A minibinder on the PutA RHH domain: what each mutation does at the interface

The most distinctive residue of this site is a tryptophan on a helix of the target, the PutA RHH domain-containing protein from Pseudomonadota. Around it lies a mostly greasy surface of phenylalanine, valine, alanine and methionine, bordered by lysines on one side and glutamates on another. A binder here has to cover the greasy part and match the charges at its rim.

Target, PutA RHH domain-containing protein: MKTEMPEKPRTANVTVKLEDSERERIKSLAAAKKRTPHYIMREAIQNYLEQEEAEQRFITAAKASLAEYKKNGEHITLGEFSAWVKEAKTDPNAPMPLCHK
Starting binder, 94 residues: GEEEEKALKELKKGLEEIIEDIKDIMRNEAKKMRKEIKKAKDPEKLRKKAKKELKRLAERFGKGGIKLESMEGVDPEKFLRAVQKIAKKFVSLL

Structure prediction before any mutation:
């Protein structure tokens, strides 16, 4: 069985014009963190993308769950949801209430 | 109808109270996590784990809310964005 080397991610040059003040803020933050300005910019882009993509997945999953509720009637009541959230104040891992018809 | 309007008002009030409870929970969990990160031998590793766990907790609350029987009268995306906004706030403090 042959061993495959991990593929190196492809990179490409992209030009983004920044205001002088943004460039200075990046330089100052990089110096404070003992990192390069390049590192700071890549982190900012990766964090933004991760957050936006996670939000879209969350919304998409929620719409799918609502459609399933409309299809089969499985739900929880406001009282059950409220009780669970209150339980989570002392136990954040409290099990979510079971759906019912 | 009048009955539908009353039910919607009660749902909105209940959800607002639940959102405040969620905020309190997220605040308290973030406080605990910050204390643990301060003590950690590898704070960056623990910070990444804590961020993931806080996001997971917010996801559980969002999933629970969208299973409510009467969610149609309240924009479900509005509720989910409120939960995500709370999560983003406290994740940024870690």
């Amino acid at each position: 069985m042959k061993t495959e080397m991990p593929e190196k991610p492809r990179t490409a040059n992209v030009t983004v014009k920044l205001e002088d003040s943004e460039r200075e803020r990046i330089k100052s933050l990089a110096a404070a963190k003992k990192r390069t300005p390049h590192y700071i910019m890549r982190e900012a882009i990766q964090n933004y993308l991760e957050q936006e993509e996670a939000e879209q997945r969350f919304i998409t999953a929620a719409k799918a769950s609502l459609a399933e509720y409309k299809k089969n009637g499985e739900h929880i009541t406001l009282g059950e949801f409220s009780a669970w959230v209150k339980e989570a104040k002392t136990d954040p891992n409290a099990p979510m209430p079971l759906c019912h018809k | 109808g009048e009955e539908e309007e009353k039910a919607l008002k009660e749902l909105k009030k209940g959800l607002e109270e639940i959102i405040e409870d969620i905020k309190d929970i997220m605040r308290n969990e973030a406080k605990k996590m910050r204390k643990e990160i301060k003590k950690a031998k590898d704070p960056e590793k623990l910070r990444k784990k804590a961020k993931k766990e806080l996001k997971r907790l917010a996801e559980r609350f969002g999933k629970g809310g969208i299973k409510l029987e009467s969610m149609e009268g309240v924009d479900p995306e509005k509720f989910l964005r409120a939960v995500q906004k709370i999560a983003k706030k406290f994740v940024s403090l870690l």

The tryptophan is W84. In the starting design, the binder's F61 and R60, on helix 2, cover it. Helix 1 runs along target L78, F81, V85 and K89, helix 3 reaches F58 and A62, and the loop after helix 2 lies beside H75 and I76. Nothing here was measured in a lab: the structures are models, and each verdict is a computed score of the modelled interface.

The first mutant carries E10H and I25R, both on helix 1, and it scores far below the starting design. E10 only grazes target L78, while I25 packs against V85, A88 and K89. The model no longer gives a pose to trust, so the new contacts can't be read. Arginine probably suits this spot poorly because it brings positive charge towards K89, though the two mutations are not separated.

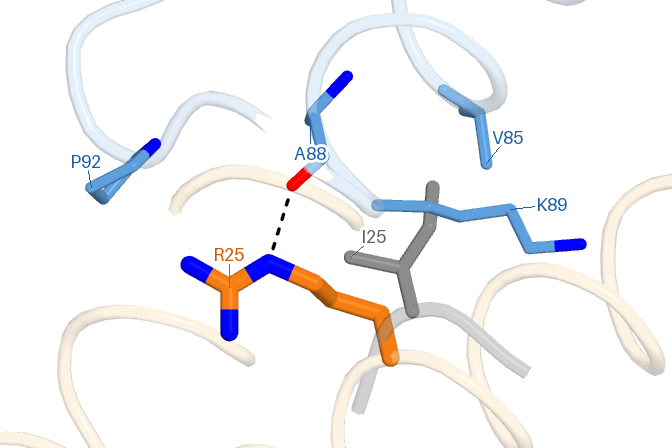
Close-up of I25R, with the old side chain gray, the new one orange, and target residues V85, A88, K89 and P92 blue. The close-ups each come from a single predicted structure, whose polar contacts are dashed; the text goes by what most predictions agree on, which may be fewer bonds.

E10R and F61T, made on the same starting design, are together predicted to be strongly deleterious. F61 sits on helix 2 and packs on W84, V85 and A88 of the target. Again no reliable pose comes back. Threonine is small and has no aromatic ring to lay against W84, a likely part of the loss, but E10R changed too.

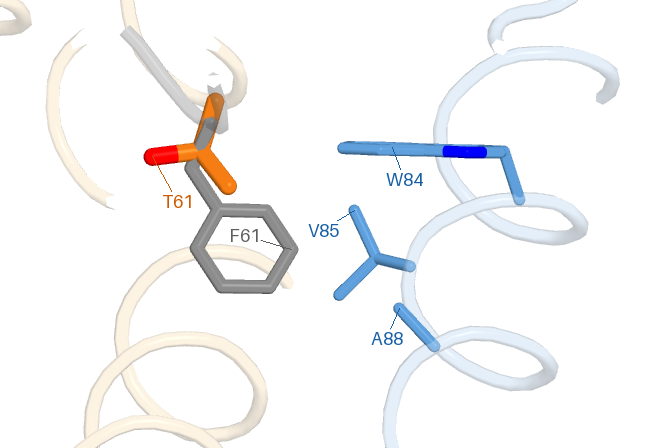
Close-up of F61T beside target residues W84, V85 and A88.

Next come I25W on helix 1 and F79I on helix 3, and predicted affinity drops sharply. I25 has the V85, A88 and K89 contacts described above; F79 packs on target F81. With the binding pose lost, neither mutation can be singled out. Tryptophan is much bulkier than isoleucine and may simply not fit.

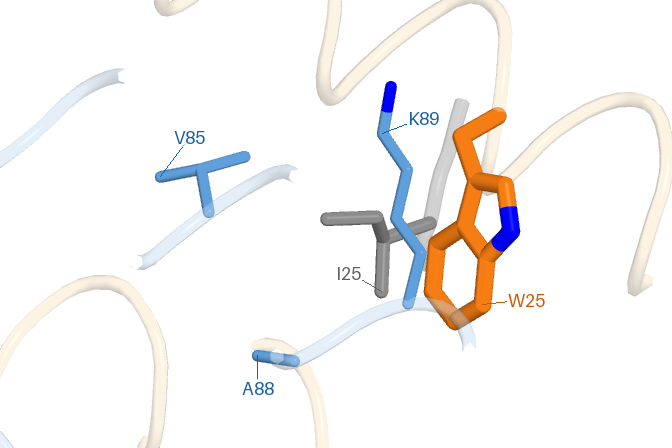
Close-up of I25W beside target residues V85, A88 and K89.

The E69L mutant, changed in the loop after helix 2, is predicted to be neutral. E69 packs on target H75, and its backbone hydrogen-bonds to Y69 and pairs with the backbone of I76. L69 keeps no steady contact with the target. Nearby, the binder's M71 now packs on Y69 and H75, which may offset the loss. The starting design remains the working design.

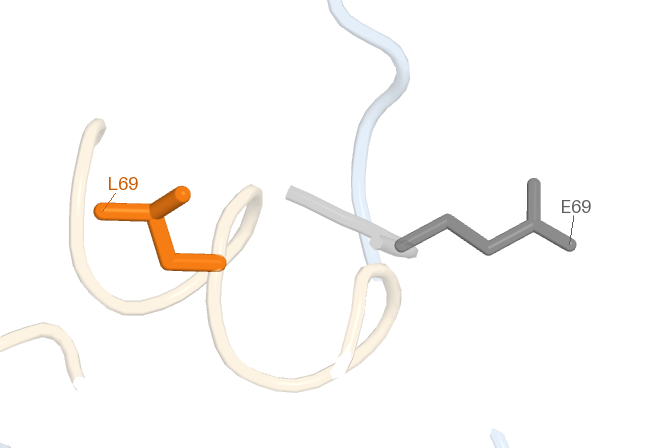
Close-up of E69L, where no target residue is close enough to be drawn.

With E59H on helix 2 and E77R on helix 3, the mutant scores level with the working design. H59 packs on target F58, which E59 only grazed. R77 still packs on I59, as E77 did, perhaps because arginine's long chain has enough nonpolar length to cover it. The binder's L57 loses its contact with P92. Neither mutation is carried forward.

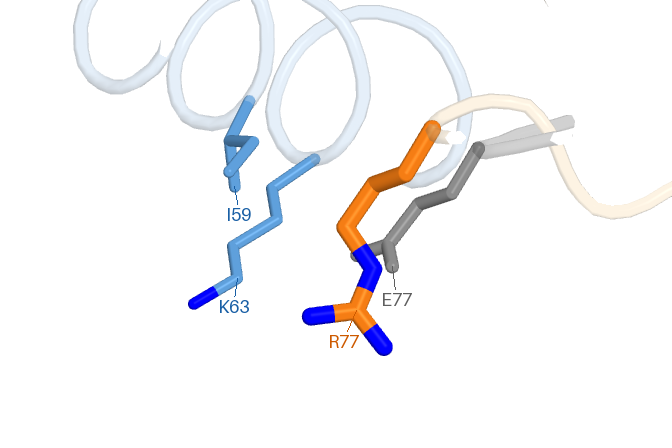
Close-up of E77R beside target residues I59 and K63.

The triple mutant E59P, L68G and E72D underperforms the working design in silico. In the loop, L68 packs on target I76, L78 and F81; G68 has no side chain and only grazes I76, a plausible source of the loss. P59 does gain packing on F58, and D72 shifts from the edge of K70 to the edge of Y69. The three effects can't be pulled apart.

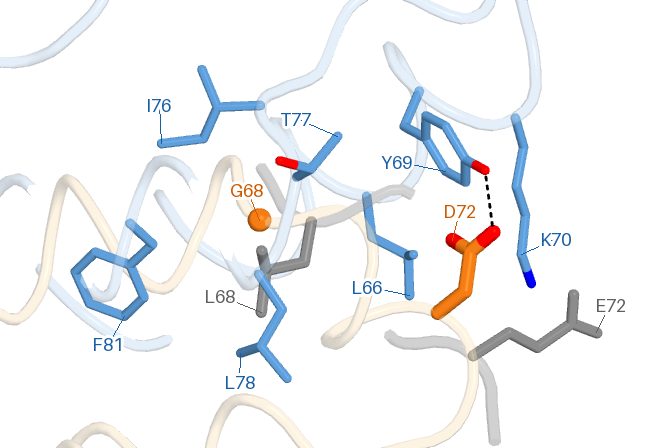
Close-up of L68G and E72D, with target residues L66, Y69, K70, I76, T77, L78 and F81.

G64A, at the end of helix 2, and L80G, on helix 3, are together predicted to impair binding. A64 gains packing on target F81 and W84, which G64 barely met. L80, however, packs on F58 and A62, and G80 scarcely reaches F58. Losing that nonpolar side chain is the likelier cost, though the pair was not split.

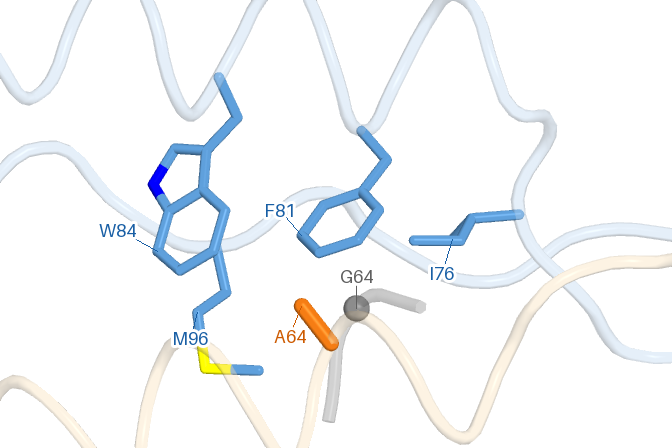
Close-up of G64A beside target residues I76, F81, W84 and M96.

I66M, a single mutation on helix 2, is predicted to be beneficial, and it becomes part of the working design. I66 packs on target A62 and S65; M66 keeps both and adds L66. Methionine's longer, flexible chain probably explains the extra reach. Around it, the binder's E59 and K63 now pack on A61 and K55 on A54, while E77 trades its packing on I59 for a salt bridge with the target's K63.

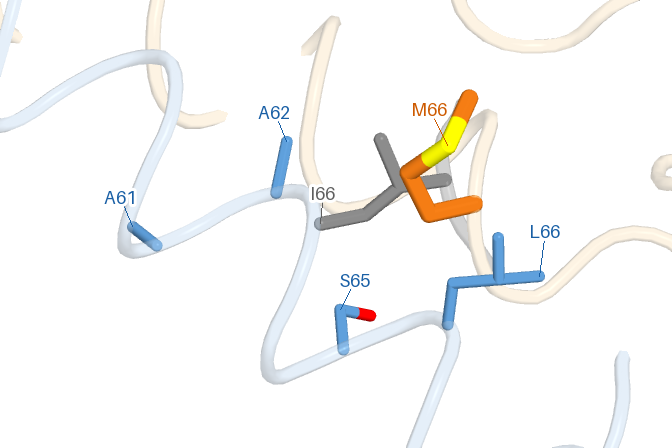
Close-up of I66M beside target residues A61, A62, S65 and L66.

On that background, E29D, M66L and E77R together score below the working design. D29, on helix 1, loses the packing on target P92 that E29 had. L66 packs on A61 and A62 but lets go of the target's L66. R77 returns to I59 and gives up the salt bridge with the target's K63, as expected when a negative charge becomes positive. Any of the three could carry the loss.

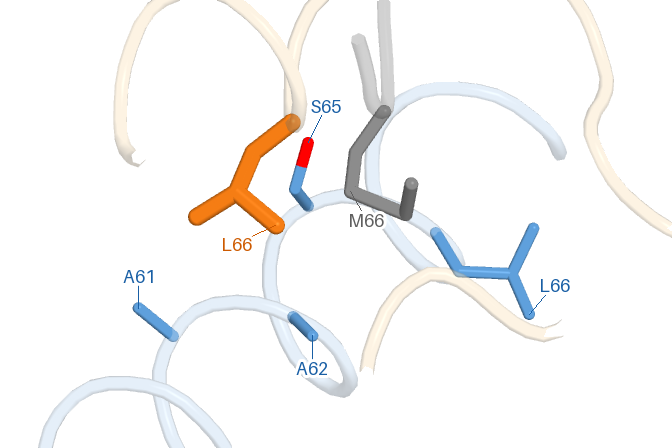
Close-up of M66L beside target residues A61, A62, S65 and L66.

A58S on helix 2 and L68P in the loop make a mutant whose predicted affinity decreases greatly. A58 merely grazed target F58, and S58 has no steady contact. L68 packs on I76 and F81, whereas P68 only skims I76, L78 and F81. Proline's short, rigid ring probably covers this greasy patch less well than leucine, although A58S is not excluded as a contributor.

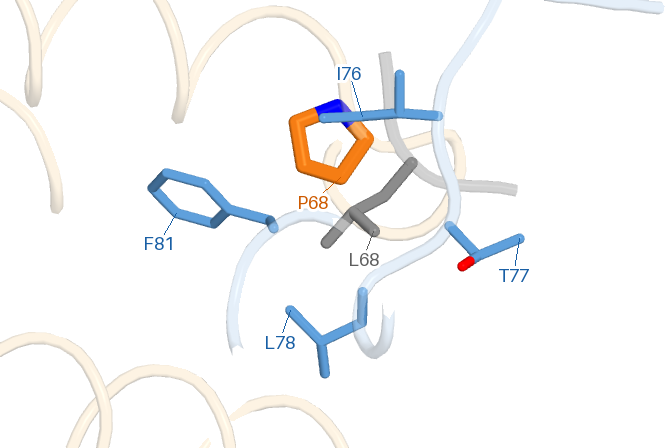
Close-up of L68P beside target residues I76, T77, L78 and F81.

G64L and L68V, at the end of helix 2 and in the loop, outperform the working design in silico and are both carried forward. L64 packs on target I76, F81, W84, M96 and P97, where glycine offered no side chain. V68 covers I76, L78 and F81. The added nonpolar surface likely helps, but the two mutations were not tested apart. The gain comes even though E77 loses its salt bridge with the target's K63.

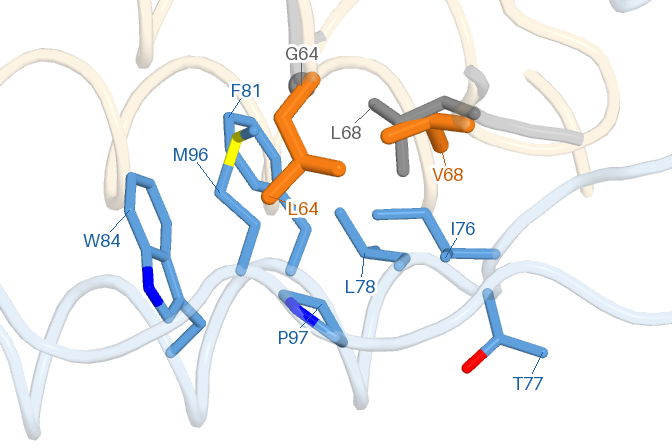
Close-up of L68V and G64L, with target residues I76, T77, L78, F81, W84, M96 and P97.

R60Q and F61V, neighbours on helix 2, are predicted to be severely deleterious together. R60 packs on target W84 and N93, and its side chain hydrogen-bonds to the backbone of P92 and A94; F61 packs on W84 and V85. The mutant yields no dependable pose. Valine is nonpolar but not aromatic, so losing the ring beside W84 may matter, as may losing arginine's longer reach.

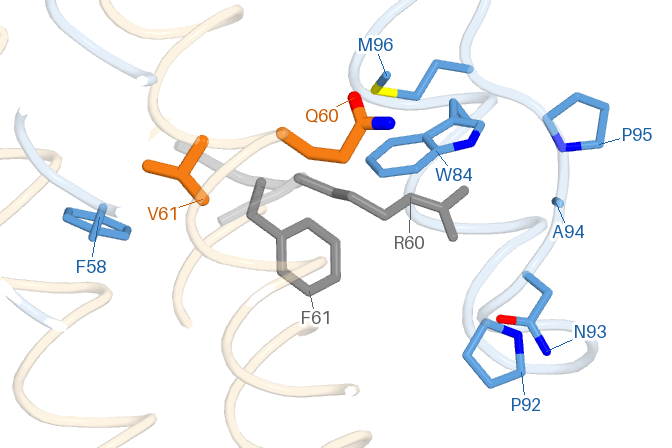
Close-up of R60Q and F61V, with target residues F58, W84, P92, N93, A94, P95 and M96.

F61Y, again on helix 2, and E69R in the loop leave the predicted score essentially unchanged. Y61 still packs on target W84 but not on V85; keeping an aromatic ring may be why this mutation is tolerated. R69 keeps both the packing on H75 and the backbone pairing with I76. E72 loses its salt bridge with K70. The working design stays as it was.

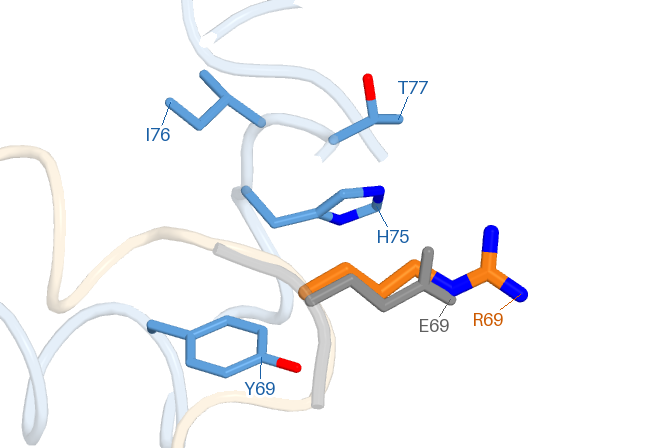
Close-up of E69R beside target residues Y69, H75, I76 and T77.

G62A, on helix 2, is predicted to be neutral. G62 lies at the edge of target F58 and A62, and A62 of the binder packs on F58. The binder's P76 also gains L66 and its L80 gains I59. The contacts alone don't explain why these additions bring no benefit.

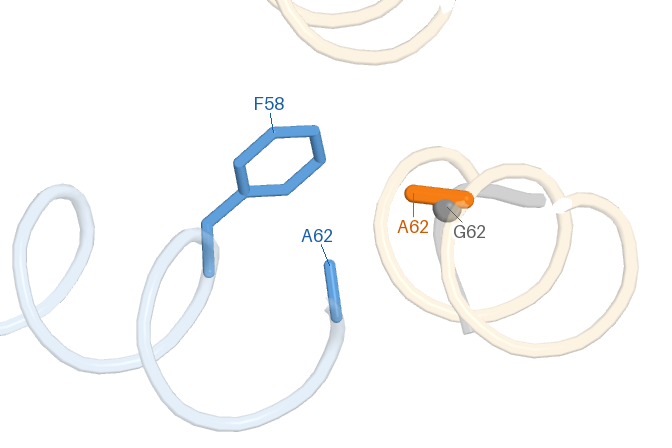
Close-up of G62A beside target residues F58 and A62.

A58L, on the same helix, neither raises nor lowers predicted affinity to any meaningful degree. Despite its larger side chain, L58 still only grazes target F58, so little changes at the mutated position itself. A few contacts appear elsewhere, including the binder's R60 on M96, without a visible gain. The working design is again kept.

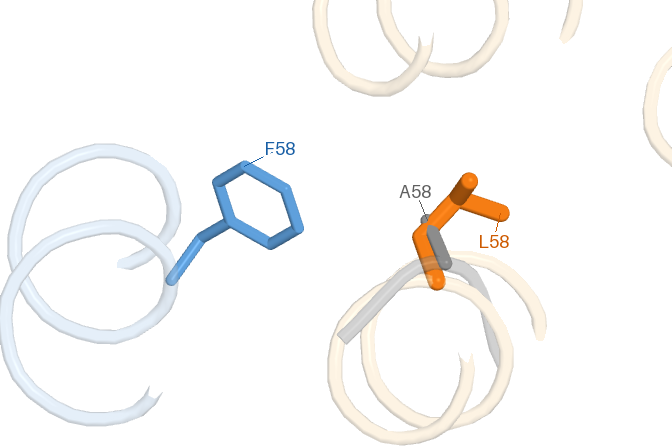
Close-up of A58L beside target residue F58.

I25T on helix 1, K55R on helix 2 and E69Y in the loop together score above the working design, and all three are kept. T25 still packs on target A88 and K89 but releases V85, which the binder's I22 now covers. R55 keeps the hydrogen bond to Q51 and packs on both Q51 and A54. Y69 retains H75 and the backbone pairing with I76. Arginine's broader side chain may help at 55, but no single mutation can claim the gain.

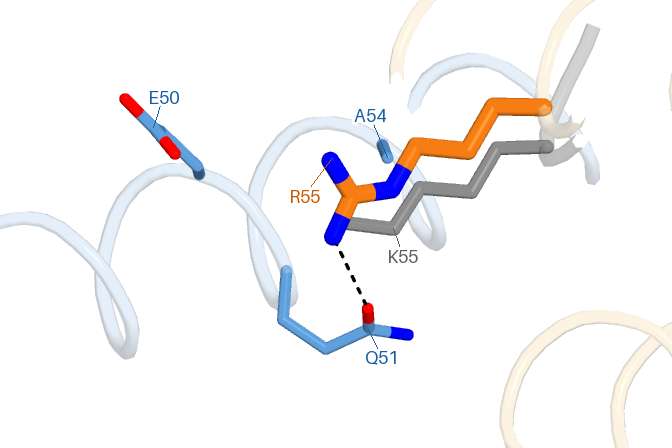
Close-up of K55R beside target residues E50, Q51 and A54.

R55A, R60L and K67I, all on helix 2, are predicted to impair binding badly. A55 loses every steady contact. L60 still packs on target W84 and M96 but can no longer hydrogen-bond to the backbone of P92. I67 gains packing on Y69 and I76, yet loses the salt bridge with E68 and the side-chain hydrogen bond to the backbone of S65. The lost polar and charged contacts probably outweigh the added grease, with the shares unknown.

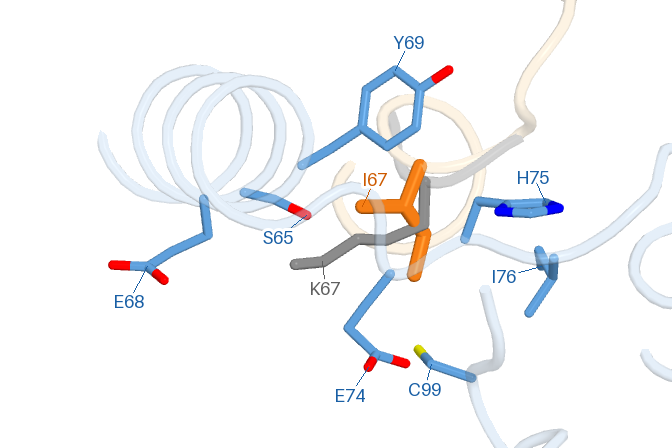
Close-up of K67I beside target residues S65, E68, Y69, E74, H75, I76 and C99.

The best design overall is therefore the one carrying I25T, K55R, G64L, I66M, L68V and E69Y. It is predicted to be far better than the starting design, with a confident modelled interface.

Best design: GEEEEKALKELKKGLEEIIEDIKDTMRNEAKKMRKEIKKAKDPEKLRKKAKKELRRLAERFGKLGMKVYSMEGVDPEKFLRAVQKIAKKFVSLL

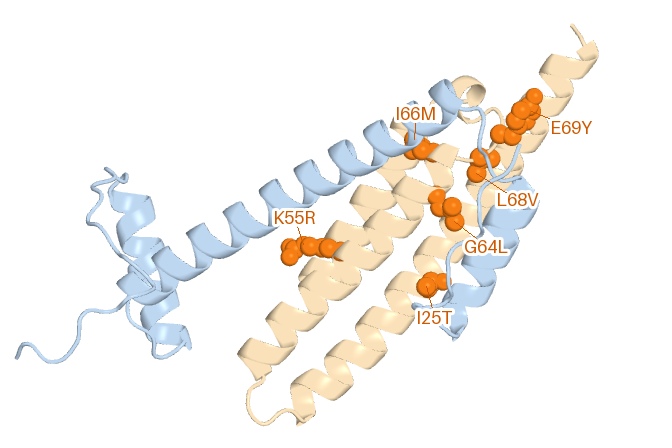
The whole final complex, with the target pale blue, the binder pale orange, and the side chains that differ from the start shown as orange spheres.

What this target wants, as far as the predictions favor anything, is a greasy centre held by a polar and charged rim. Beside W84, position 61 favors an aromatic side chain: phenylalanine works and tyrosine is tolerated, while threonine and valine appear only in mutants that fail badly. Arginine at 60 looks worth keeping, since both mutants that replace it score far lower, each with other changes present.

Position 64 suits a large nonpolar side chain such as leucine, reaching F81, W84 and M96. Position 68 wants leucine or valine over I76 and F81, and glycine or proline there is best avoided. At 66, methionine over A62, S65 and L66 has the clearest support, because I66M was tested alone. Leucine at 80 should probably stay to cover F58 and A62.

Position 25, near K89, seems to accept a modest side chain, isoleucine or threonine; arginine and tryptophan are poor bets. At the rim, a long basic residue at 55 near Q51 and a lysine at 67 facing E68 look useful, though neither was isolated. Position 69 is forgiving, and 58 and 62 offer little to gain from the larger side chains tried. More contacts alone don't guarantee a better prediction.